Target, the plasmid stabilization system protein from Terriglobus roseus: MAFPIELTRRAERDLAHIAKFVEVQLHQAASDWFVGLTDTILSLRHLPKRGSLVAGKSGRRQLFYGSKPHVYKVIYVVNDTAGKVTILQVRHGARRPIR

Starting nanobody, numbered sequentially along the chain: QVQLQESGGGLVQAGGSLRLSCAASGGTALIYRMAWFRQAPGKAREFAAGIEVNHGNTDYEDSVKGRFTISRDNAKNTMYLQMNSLKPEDTAVYYCAAETLSVTDDKTSPSSYKYWGKGTQVTVSS

In silico complex, binder last:
Amino acid sequence: MAFPIELTRRAERDLAHIAKFVEVQLHQAASDWFVGLTDTILSLRHLPKRGSLVAGKSGRRQLFYGSKPHVYKVIYVVNDTAGKVTILQVRHGARRPIR
Amino acid sequence: QVQLQESGGGLVQAGGSLRLSCAASGGTALIYRMAWFRQAPGKAREFAAGIEVNHGNTDYEDSVKGRFTISRDNAKNTMYLQMNSLKPEDTAVYYCAAETLSVTDDKTSPSSYKYWGKGTQVTVSS
Repeated sequence: MAFPIELTRRAERDLAHIAKFVEVQLHQAASDWFVGLTDTILSLRHLPKRGSLVAGKSGRRQLFYGSKPHVYKVIYVVNDTAGKVTILQVRHGARRPIR
Repeated sequence: QVQLQESGGGLVQAGGSLRLSCAASGGTALIYRMAWFRQAPGKAREFAAGIEVNHGNTDYEDSVKGRFTISRDNAKNTMYLQMNSLKPEDTAVYYCAAETLSVTDDKTSPSSYKYWGKGTQVTVSS
């Protein structure tokens, strides 16, 4: 069963900024990388609770994408009652993935 | 943000062909799916064909399968609908629609699409 994906306005702005950064690089590899980011977000339609819980933030989960120096966190919530996933933000991650 | 502009509509005799274009501009990198909808006089707007941008998966309404082909040129941010073997029943205003990553499973409902063009008239005469 697939969960619908919903993006907040903040998440949309975050992705637009990342897309613009990728566009400036004018390389096929950079474009493929961004497709991978969006595929990672869409993958949350299935098994959405596989992302680790964010400490101190009730119900928020994170999923990492990319490799150094371009690691990004997808921060989201799963609403089991409504049966949907809401993407809250996409932000540049720490230098090392958080476990 | 995303703006869509259709072109290529017109008058054509039954059995003929037309190619519709939909040029996308503005935040186009976030577009996940594009579609053509059509609205015949006195009828609801209905799904005709759709395409997923990144992976090219296509869907067609049964009455157009085998006659219509949807495609996209990613470099030009332009979607096309090649319409062959046109019938008078294909007469409608054709609308380009787009959805970003806010995705539901209902890809054939107009409510699933956030951005819309103004439409282009296709008229198929007997």

All structures and binding effects here come from computation, not measurement.

## Trial 1: positions 32, 101 and 102

The nanobody received glycine in place of Tyr32, tryptophan in place of Leu101 and arginine in place of Ser102. Tyr32 had touched target Leu42, Leu101 had nestled against target Leu7, Thr38 and Leu42, and Ser102 had hydrogen-bonded to the target's Leu7 backbone. Benchmarked against the starting design, the first template, this variant ranked lower for predicted binding. It could not be placed reliably on the target, and no single change could be blamed.

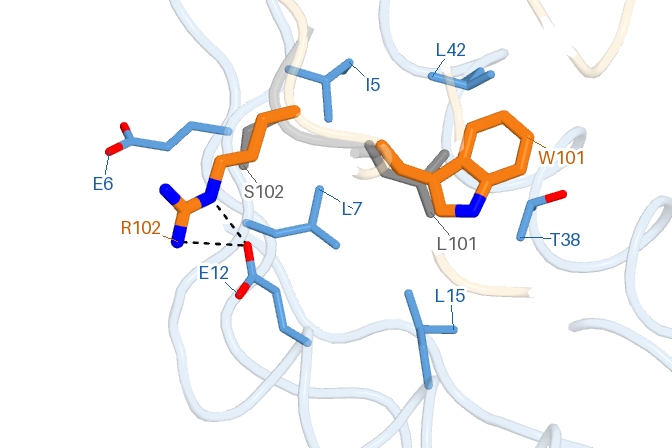
Trp101 and Arg102 near target Leu7, Thr38 and Leu42, with old side chains gray, new ones orange and target residues blue. Each close-up shows one of several predicted models, with close polar atoms joined by dashes; only those that persist from model to model count as bonds in the text.

## Trial 2: position 104

Leucine went in place of Thr104, a CDR3 residue that only grazed target Pro4. Relative to the template, predicted affinity was essentially neither raised nor lowered. Leu104 reached target Leu42 and Arg45, but the binder's Ser102 lost its hydrogen bond, perhaps cancelling the gain. The template stayed.

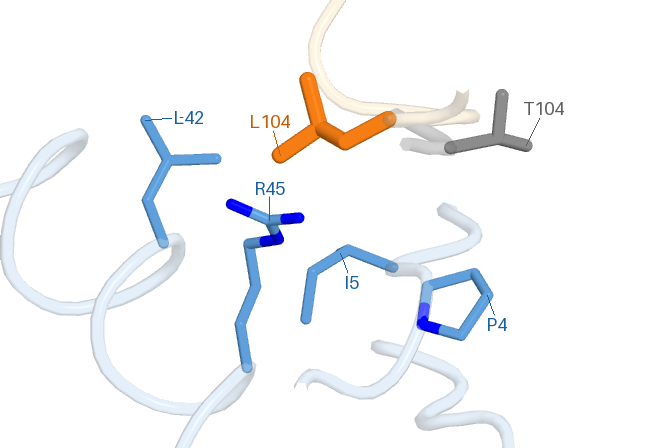
Leucine in place of Thr104, with target Pro4, Leu42 and Arg45.

## Trial 3: position 103

Leucine was tried in place of Val103, which touched target Leu42 and made a backbone-to-backbone hydrogen bond with Ile5 in a target strand. Predicted binding trailed that of the template. No dependable pose emerged; leucine's branching, farther from the backbone than valine's, may have fitted poorly here.

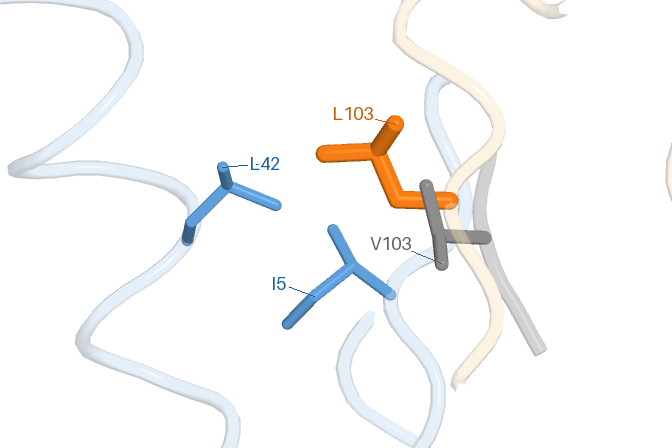
Leucine in place of Val103, with target Ile5 and Leu42.

## Trial 4: position 106

Methionine went in place of Asp106, a CDR3 residue without lasting target contact. Compared with the template, this change was predicted to enhance affinity greatly, and the variant became the new template. Met106 made no lasting contact either, so contacts did not explain the gain. An effect on loop shape or charge was possible.

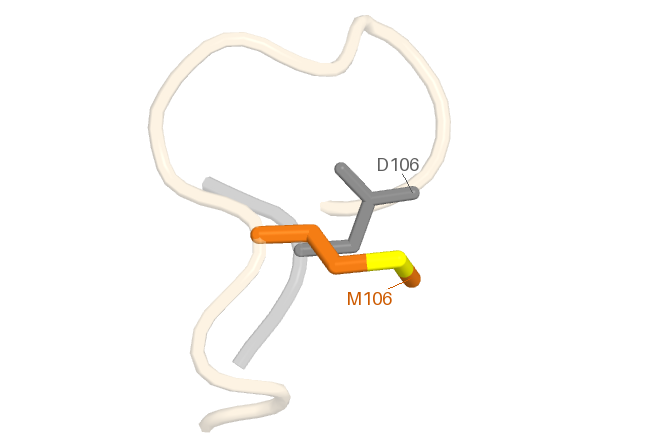
Methionine in place of Asp106, with no target residue near enough to draw.

## Trial 5: positions 102, 108 and 114

This trial combined aspartate in place of Ser102, arginine in place of Thr108 and arginine in place of Lys114. Ser102 had bonded to the target's Leu7 backbone, Thr108 had no regular partner, and Lys114 had formed a salt bridge with target Glu12. Modelled with the target, the variant was seemingly a far weaker binder than the template. Its pose was uncertain. Aspartate cannot donate a hydrogen bond as serine does, which was one possible cause.

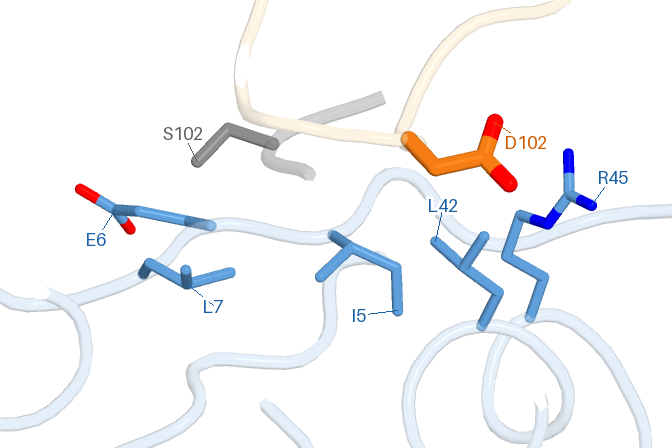
Aspartate in place of Ser102, overlaid on the earlier pose near target Ile5, Glu6 and Leu7.

## Trial 6: positions 101, 102 and 103

CDR3 took phenylalanine in place of Leu101, threonine in place of Ser102 and tyrosine in place of Val103. The old residues had together engaged target Ile5, Leu7, Thr38 and Leu42. By the model's account, these changes likely diminished binding sharply. No trustworthy complex resulted, possibly because three larger side chains in a row crowded the target's strand.

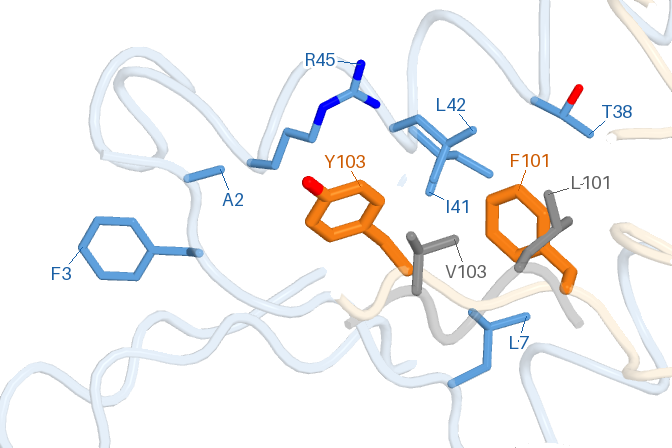
Phe101 and Tyr103, with target Leu7, Thr38, Leu42 and Arg45.

## Trial 7: position 103

Tyrosine alone went in place of Val103, the residue touching target Ile5 and Leu42. The variant ranked above the template for predicted binding and replaced it.

Tyr103 kept the backbone bond to target Ile5 and lay against Ala2, Ile5 and Arg45. Elsewhere, binder Leu30 reached target Phe34, binder Leu101 reached Ile41 and binder Thr100 hydrogen-bonded to Glu12, although Ser102 lost its bond. A flat ring probably covered this surface better than valine or leucine. The loss in trial 6 therefore seemed to involve Phe101, Thr102 or both.

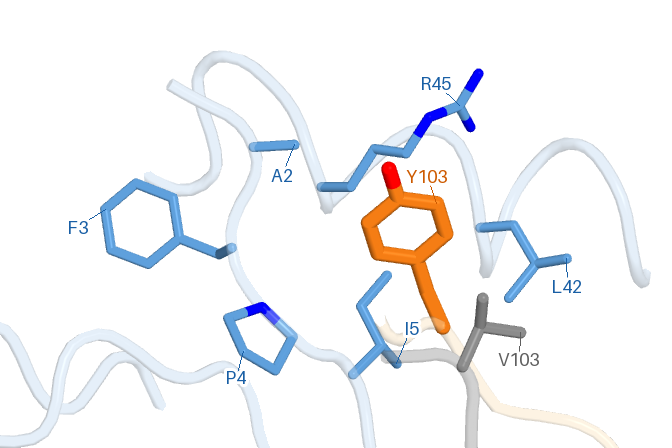
Tyrosine in place of Val103, with target Ala2, Ile5 and Arg45.

## Trial 8: positions 28, 30 and 102

The changes were serine in place of Thr28, glycine in place of Leu30 and arginine in place of Ser102. Thr28 had no persistent contact, Leu30 rested on target Glu12, Leu15 and Phe34, and Ser102 only brushed target Ile5 and Leu42. Predicted affinity fell far below the template's. The binder found no clear pose; lost leucine packing and a bulky arginine were both plausible causes.

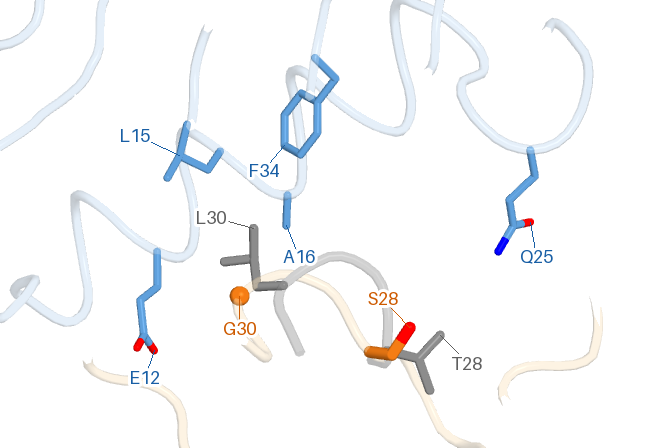
Gly30 and Ser28, overlaid on the earlier pose near target Glu12, Leu15 and Phe34.

## Trial 9: position 107

Tyrosine went in place of Lys107, a CDR3 residue with no consistent target partner. Predicted binding resembled that of the template, which was retained. Tyr107 found no partner either, suggesting that this position contributed little.

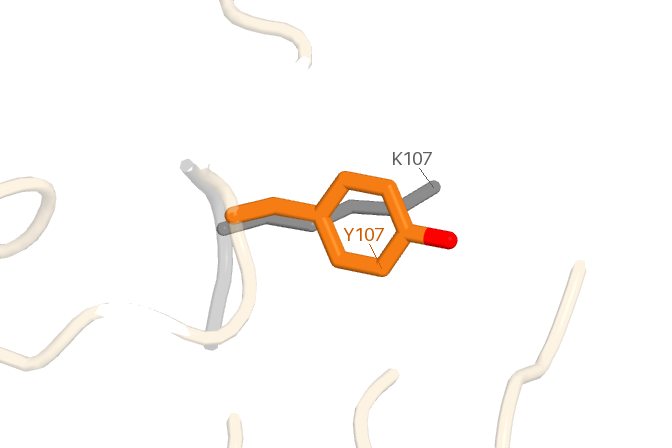
Tyrosine in place of Lys107, with no target residue within drawing range.

## Trial 10: position 32

Methionine was tried in place of Tyr32, the CDR1 residue lying against target Leu42. This was predicted to reduce affinity greatly compared with the template. Met32 held no stable target contact. Hydrophobicity alone was apparently insufficient, and the rigid ring may also have braced the neighbouring loops.

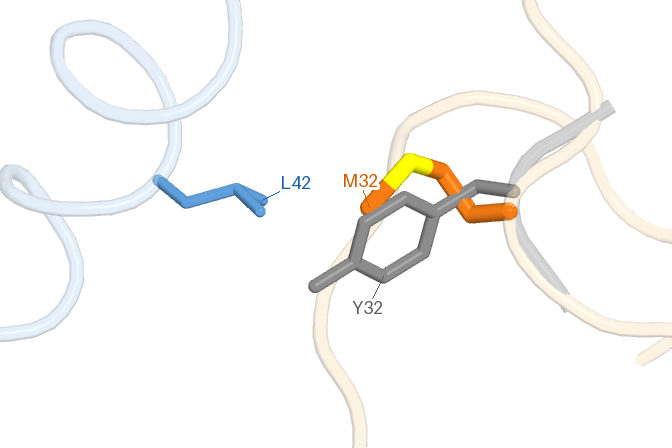
Methionine in place of Tyr32, with target Leu42.

## Trial 11: position 55

Arginine went in place of His55, which touched and hydrogen-bonded to target Asp39 from CDR2. In the modelled complex, the variant appeared a much weaker binder than the template. Yet Arg55 formed a salt bridge with Asp39, and binder Thr100 settled against target Glu12. These contacts did not explain the loss; perhaps the compact histidine fitted better than a long, flexible side chain.

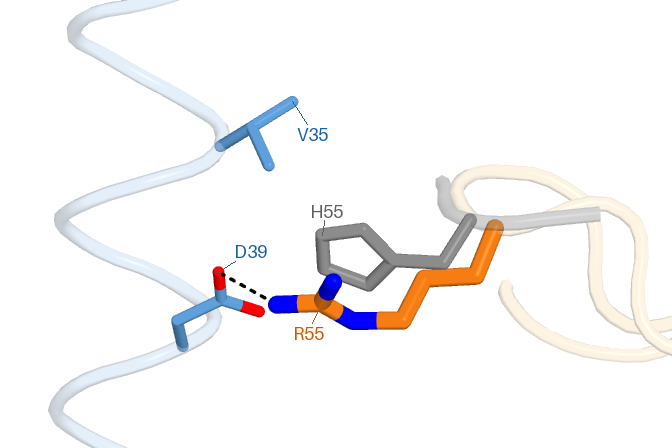
Arginine in place of His55, with target Val35 and Asp39.

## Trial 12: positions 30, 54 and 101

The binder took phenylalanine in place of Leu30, aspartate in place of Asn54 and tyrosine in place of Leu101. On the target, Leu30 had touched Glu12, Leu15 and Phe34; Asn54 had touched Val35 and bonded to Thr38; and Leu101 had touched Leu7, Thr38, Ile41 and Leu42. The model indicated that binding was likely much diminished relative to the template. No pose was convincing. The rings may have been too large, or Asp54 may have been repelled by target Asp39.

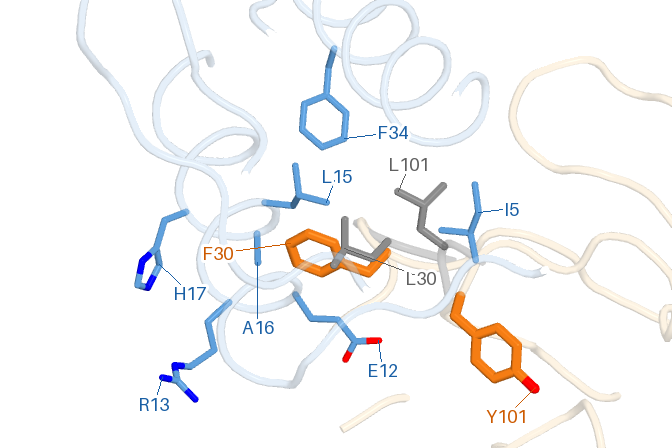
Tyr101 and Phe30, overlaid on the earlier pose with target Glu12, Leu15 and Phe34.

## Trial 13: position 55

Glycine went in place of His55, the hydrogen-bonding partner of target Asp39. Against the template, the variant ranked far lower for predicted binding. Gly55 had no firm contact, and binder Asn54 let go of target Val35 and Thr38. Binder Leu30 and Thr100 gained packing on target Ala16 and Glu12, respectively, but binder Glu99 came near the like-charged Glu12. Histidine thus seemed to anchor CDR2 in a way neither glycine nor arginine matched.

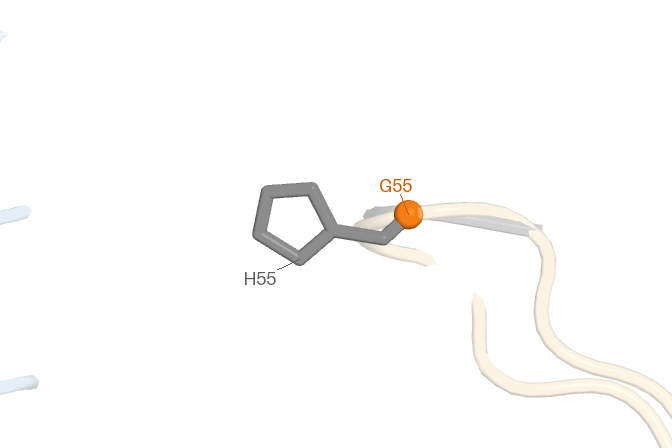
Glycine in place of His55, with the old binder overlaid on the new pose and no target residue close enough to draw.

## Trial 14: position 30

Histidine was tried in place of Leu30, which sat against target Glu12, Leu15 and Phe34. Relative to the template, computed affinity was greatly lowered. The pose became unreliable, probably because a polar ring suited this largely hydrophobic helical patch poorly.

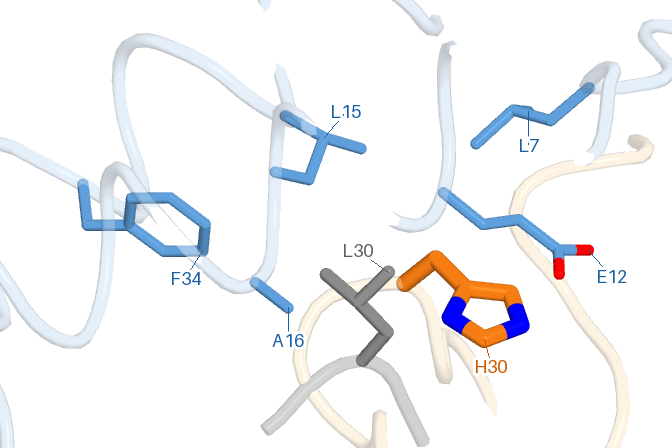
Histidine in place of Leu30, with target Glu12, Leu15 and Phe34.

## Trial 15: positions 99, 104 and 108

CDR3 received glutamine in place of Glu99, valine in place of Thr104 and arginine in place of Thr108. None of the old residues had a sustained target contact. Predicted binding surpassed that of the template, and all three changes were carried forward.

Of the three, only Val104 engaged the target, at Leu42 and Arg45. Binder Ser102 regained its bond to the Leu7 backbone, Leu30 added target Ala16 and Tyr103 added target Pro4. The hydrogen bonds of binder Asn54 and Thr100 were lost, as was Leu101's contact with target Ile41. New nonpolar packing or a more positive loop might have helped, but the changes could not be separated.

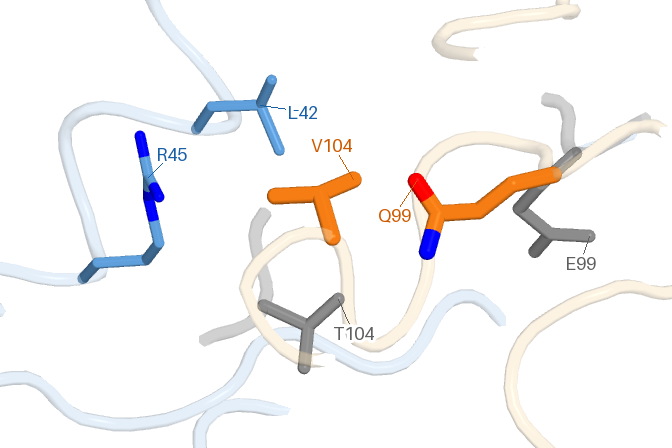
Val104 and Gln99 with target Leu42 and Arg45, the old binder overlaid on the new pose.

## Trial 16: positions 101, 103 and 105

This variant had threonine in place of Leu101, glutamate in place of Tyr103 and tryptophan in place of Asp105. Leu101 had touched target Leu7, Thr38 and Leu42, Tyr103 had lain along target Pro4 to Glu6, and Asp105 had formed a salt bridge with target Arg45. The set was predicted to reduce affinity steeply from the template's. No credible pose remained, plausibly because two packing residues and a charge pair were removed together.

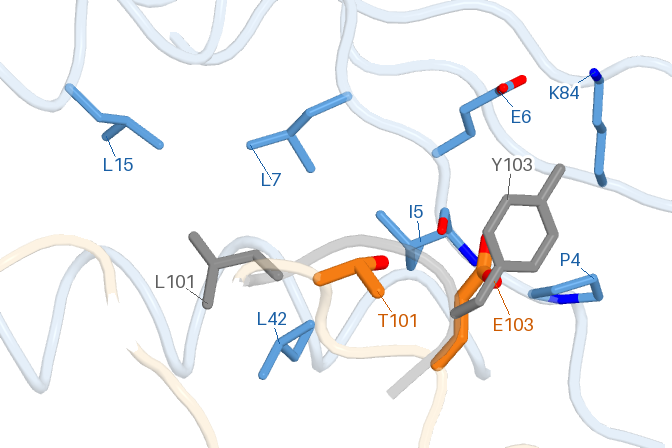
Thr101 and Glu103, overlaid on the earlier pose with target Pro4, Glu6, Leu7 and Leu42.

## Trial 17: positions 54, 102 and 105

Isoleucine went in place of Asn54, tyrosine in place of Ser102 and tyrosine in place of Asp105. Their respective target partners had been Val35, the Leu7 backbone and Arg45. As modelled, the variant seemed a far weaker binder than the template. Its placement was doubtful. Crowding at the strand or the missing salt bridge could each have contributed.

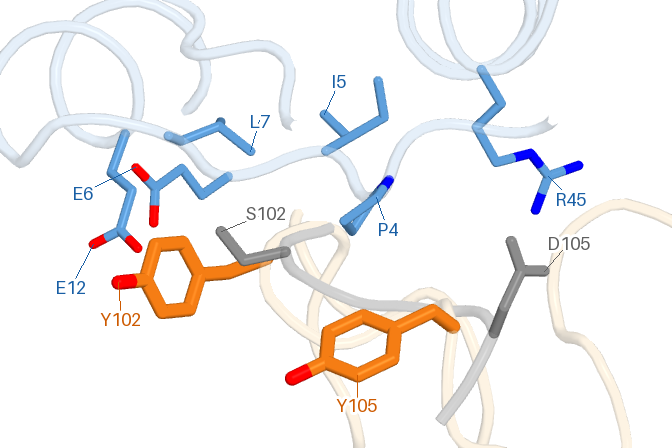
Tyr102 and Tyr105, with target Glu6, Leu7 and Arg45.

## Trial 18: position 54

Serine went in place of Asn54, which by now touched only target Val35. According to the model, this likely had little or no effect on binding, and the template was kept. Ser54 preserved the contact, so a smaller polar residue apparently sufficed.

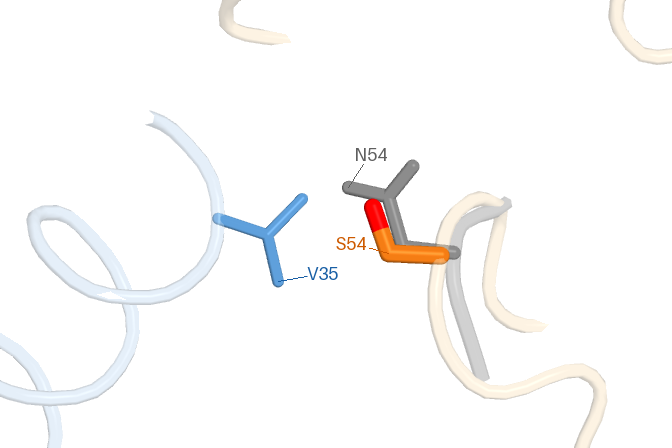
Serine in place of Asn54, with target Val35.

## Trial 19: position 104

Alanine was tried in place of Val104, which leaned on target Leu42 and Arg45. Benchmarked against the template, the variant ranked lower for predicted binding. Ala104 maintained neither contact, suggesting that a methyl group was too short and that valine's packing mattered.

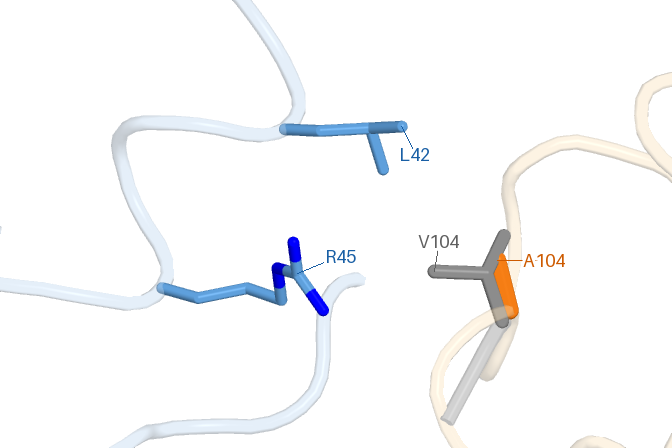
Alanine in place of Val104, with target Leu42 and Arg45.

## The final design

The best design came from trial 15 and carried Gln99, Tyr103, Val104, Met106 and Arg108. It had a confidently modelled interface and was predicted to bind far better than the start.

Final sequence: QVQLQESGGGLVQAGGSLRLSCAASGGTALIYRMAWFRQAPGKAREFAAGIEVNHGNTDYEDSVKGRFTISRDNAKNTMYLQMNSLKPEDTAVYYCAAQTLSYVDMKRSPSSYKYWGKGTQVTVSS

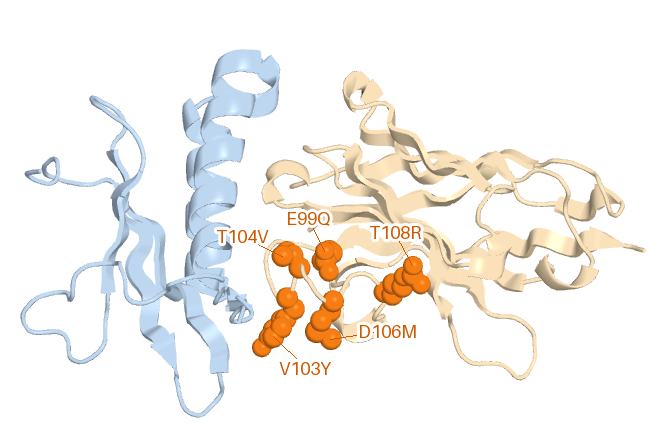
The whole final complex, with the target pale blue, the binder pale orange and the changed side chains as orange spheres.

## What the target wants

The predictions favored a CDR3 running along the target's Ile5 to Leu7 strand and packing against the helix bearing Thr38, Leu42 and Arg45. That meant leucine at binder position 101, a small serine at 102, tyrosine at 103 with its backbone bonded to Ile5, and valine at 104, where leucine brought no gain and alanine fell short. Binder Asp105 and Lys114 supplied salt bridges to target Arg45 and Glu12, though neither was tested alone. Met106 was strongly favored despite lacking a steady contact.

Outside CDR3, the predictions favored Leu30 against target Leu15, Tyr32 against target Leu42 and His55 bonded to target Asp39. Binder position 54 tolerated serine, and 107 tyrosine.

They argued against a polar ring at 30, methionine at 32, arginine or glycine at 55 and leucine at 103. Every variant altering 101 or 102 also fared worse, although always alongside other changes.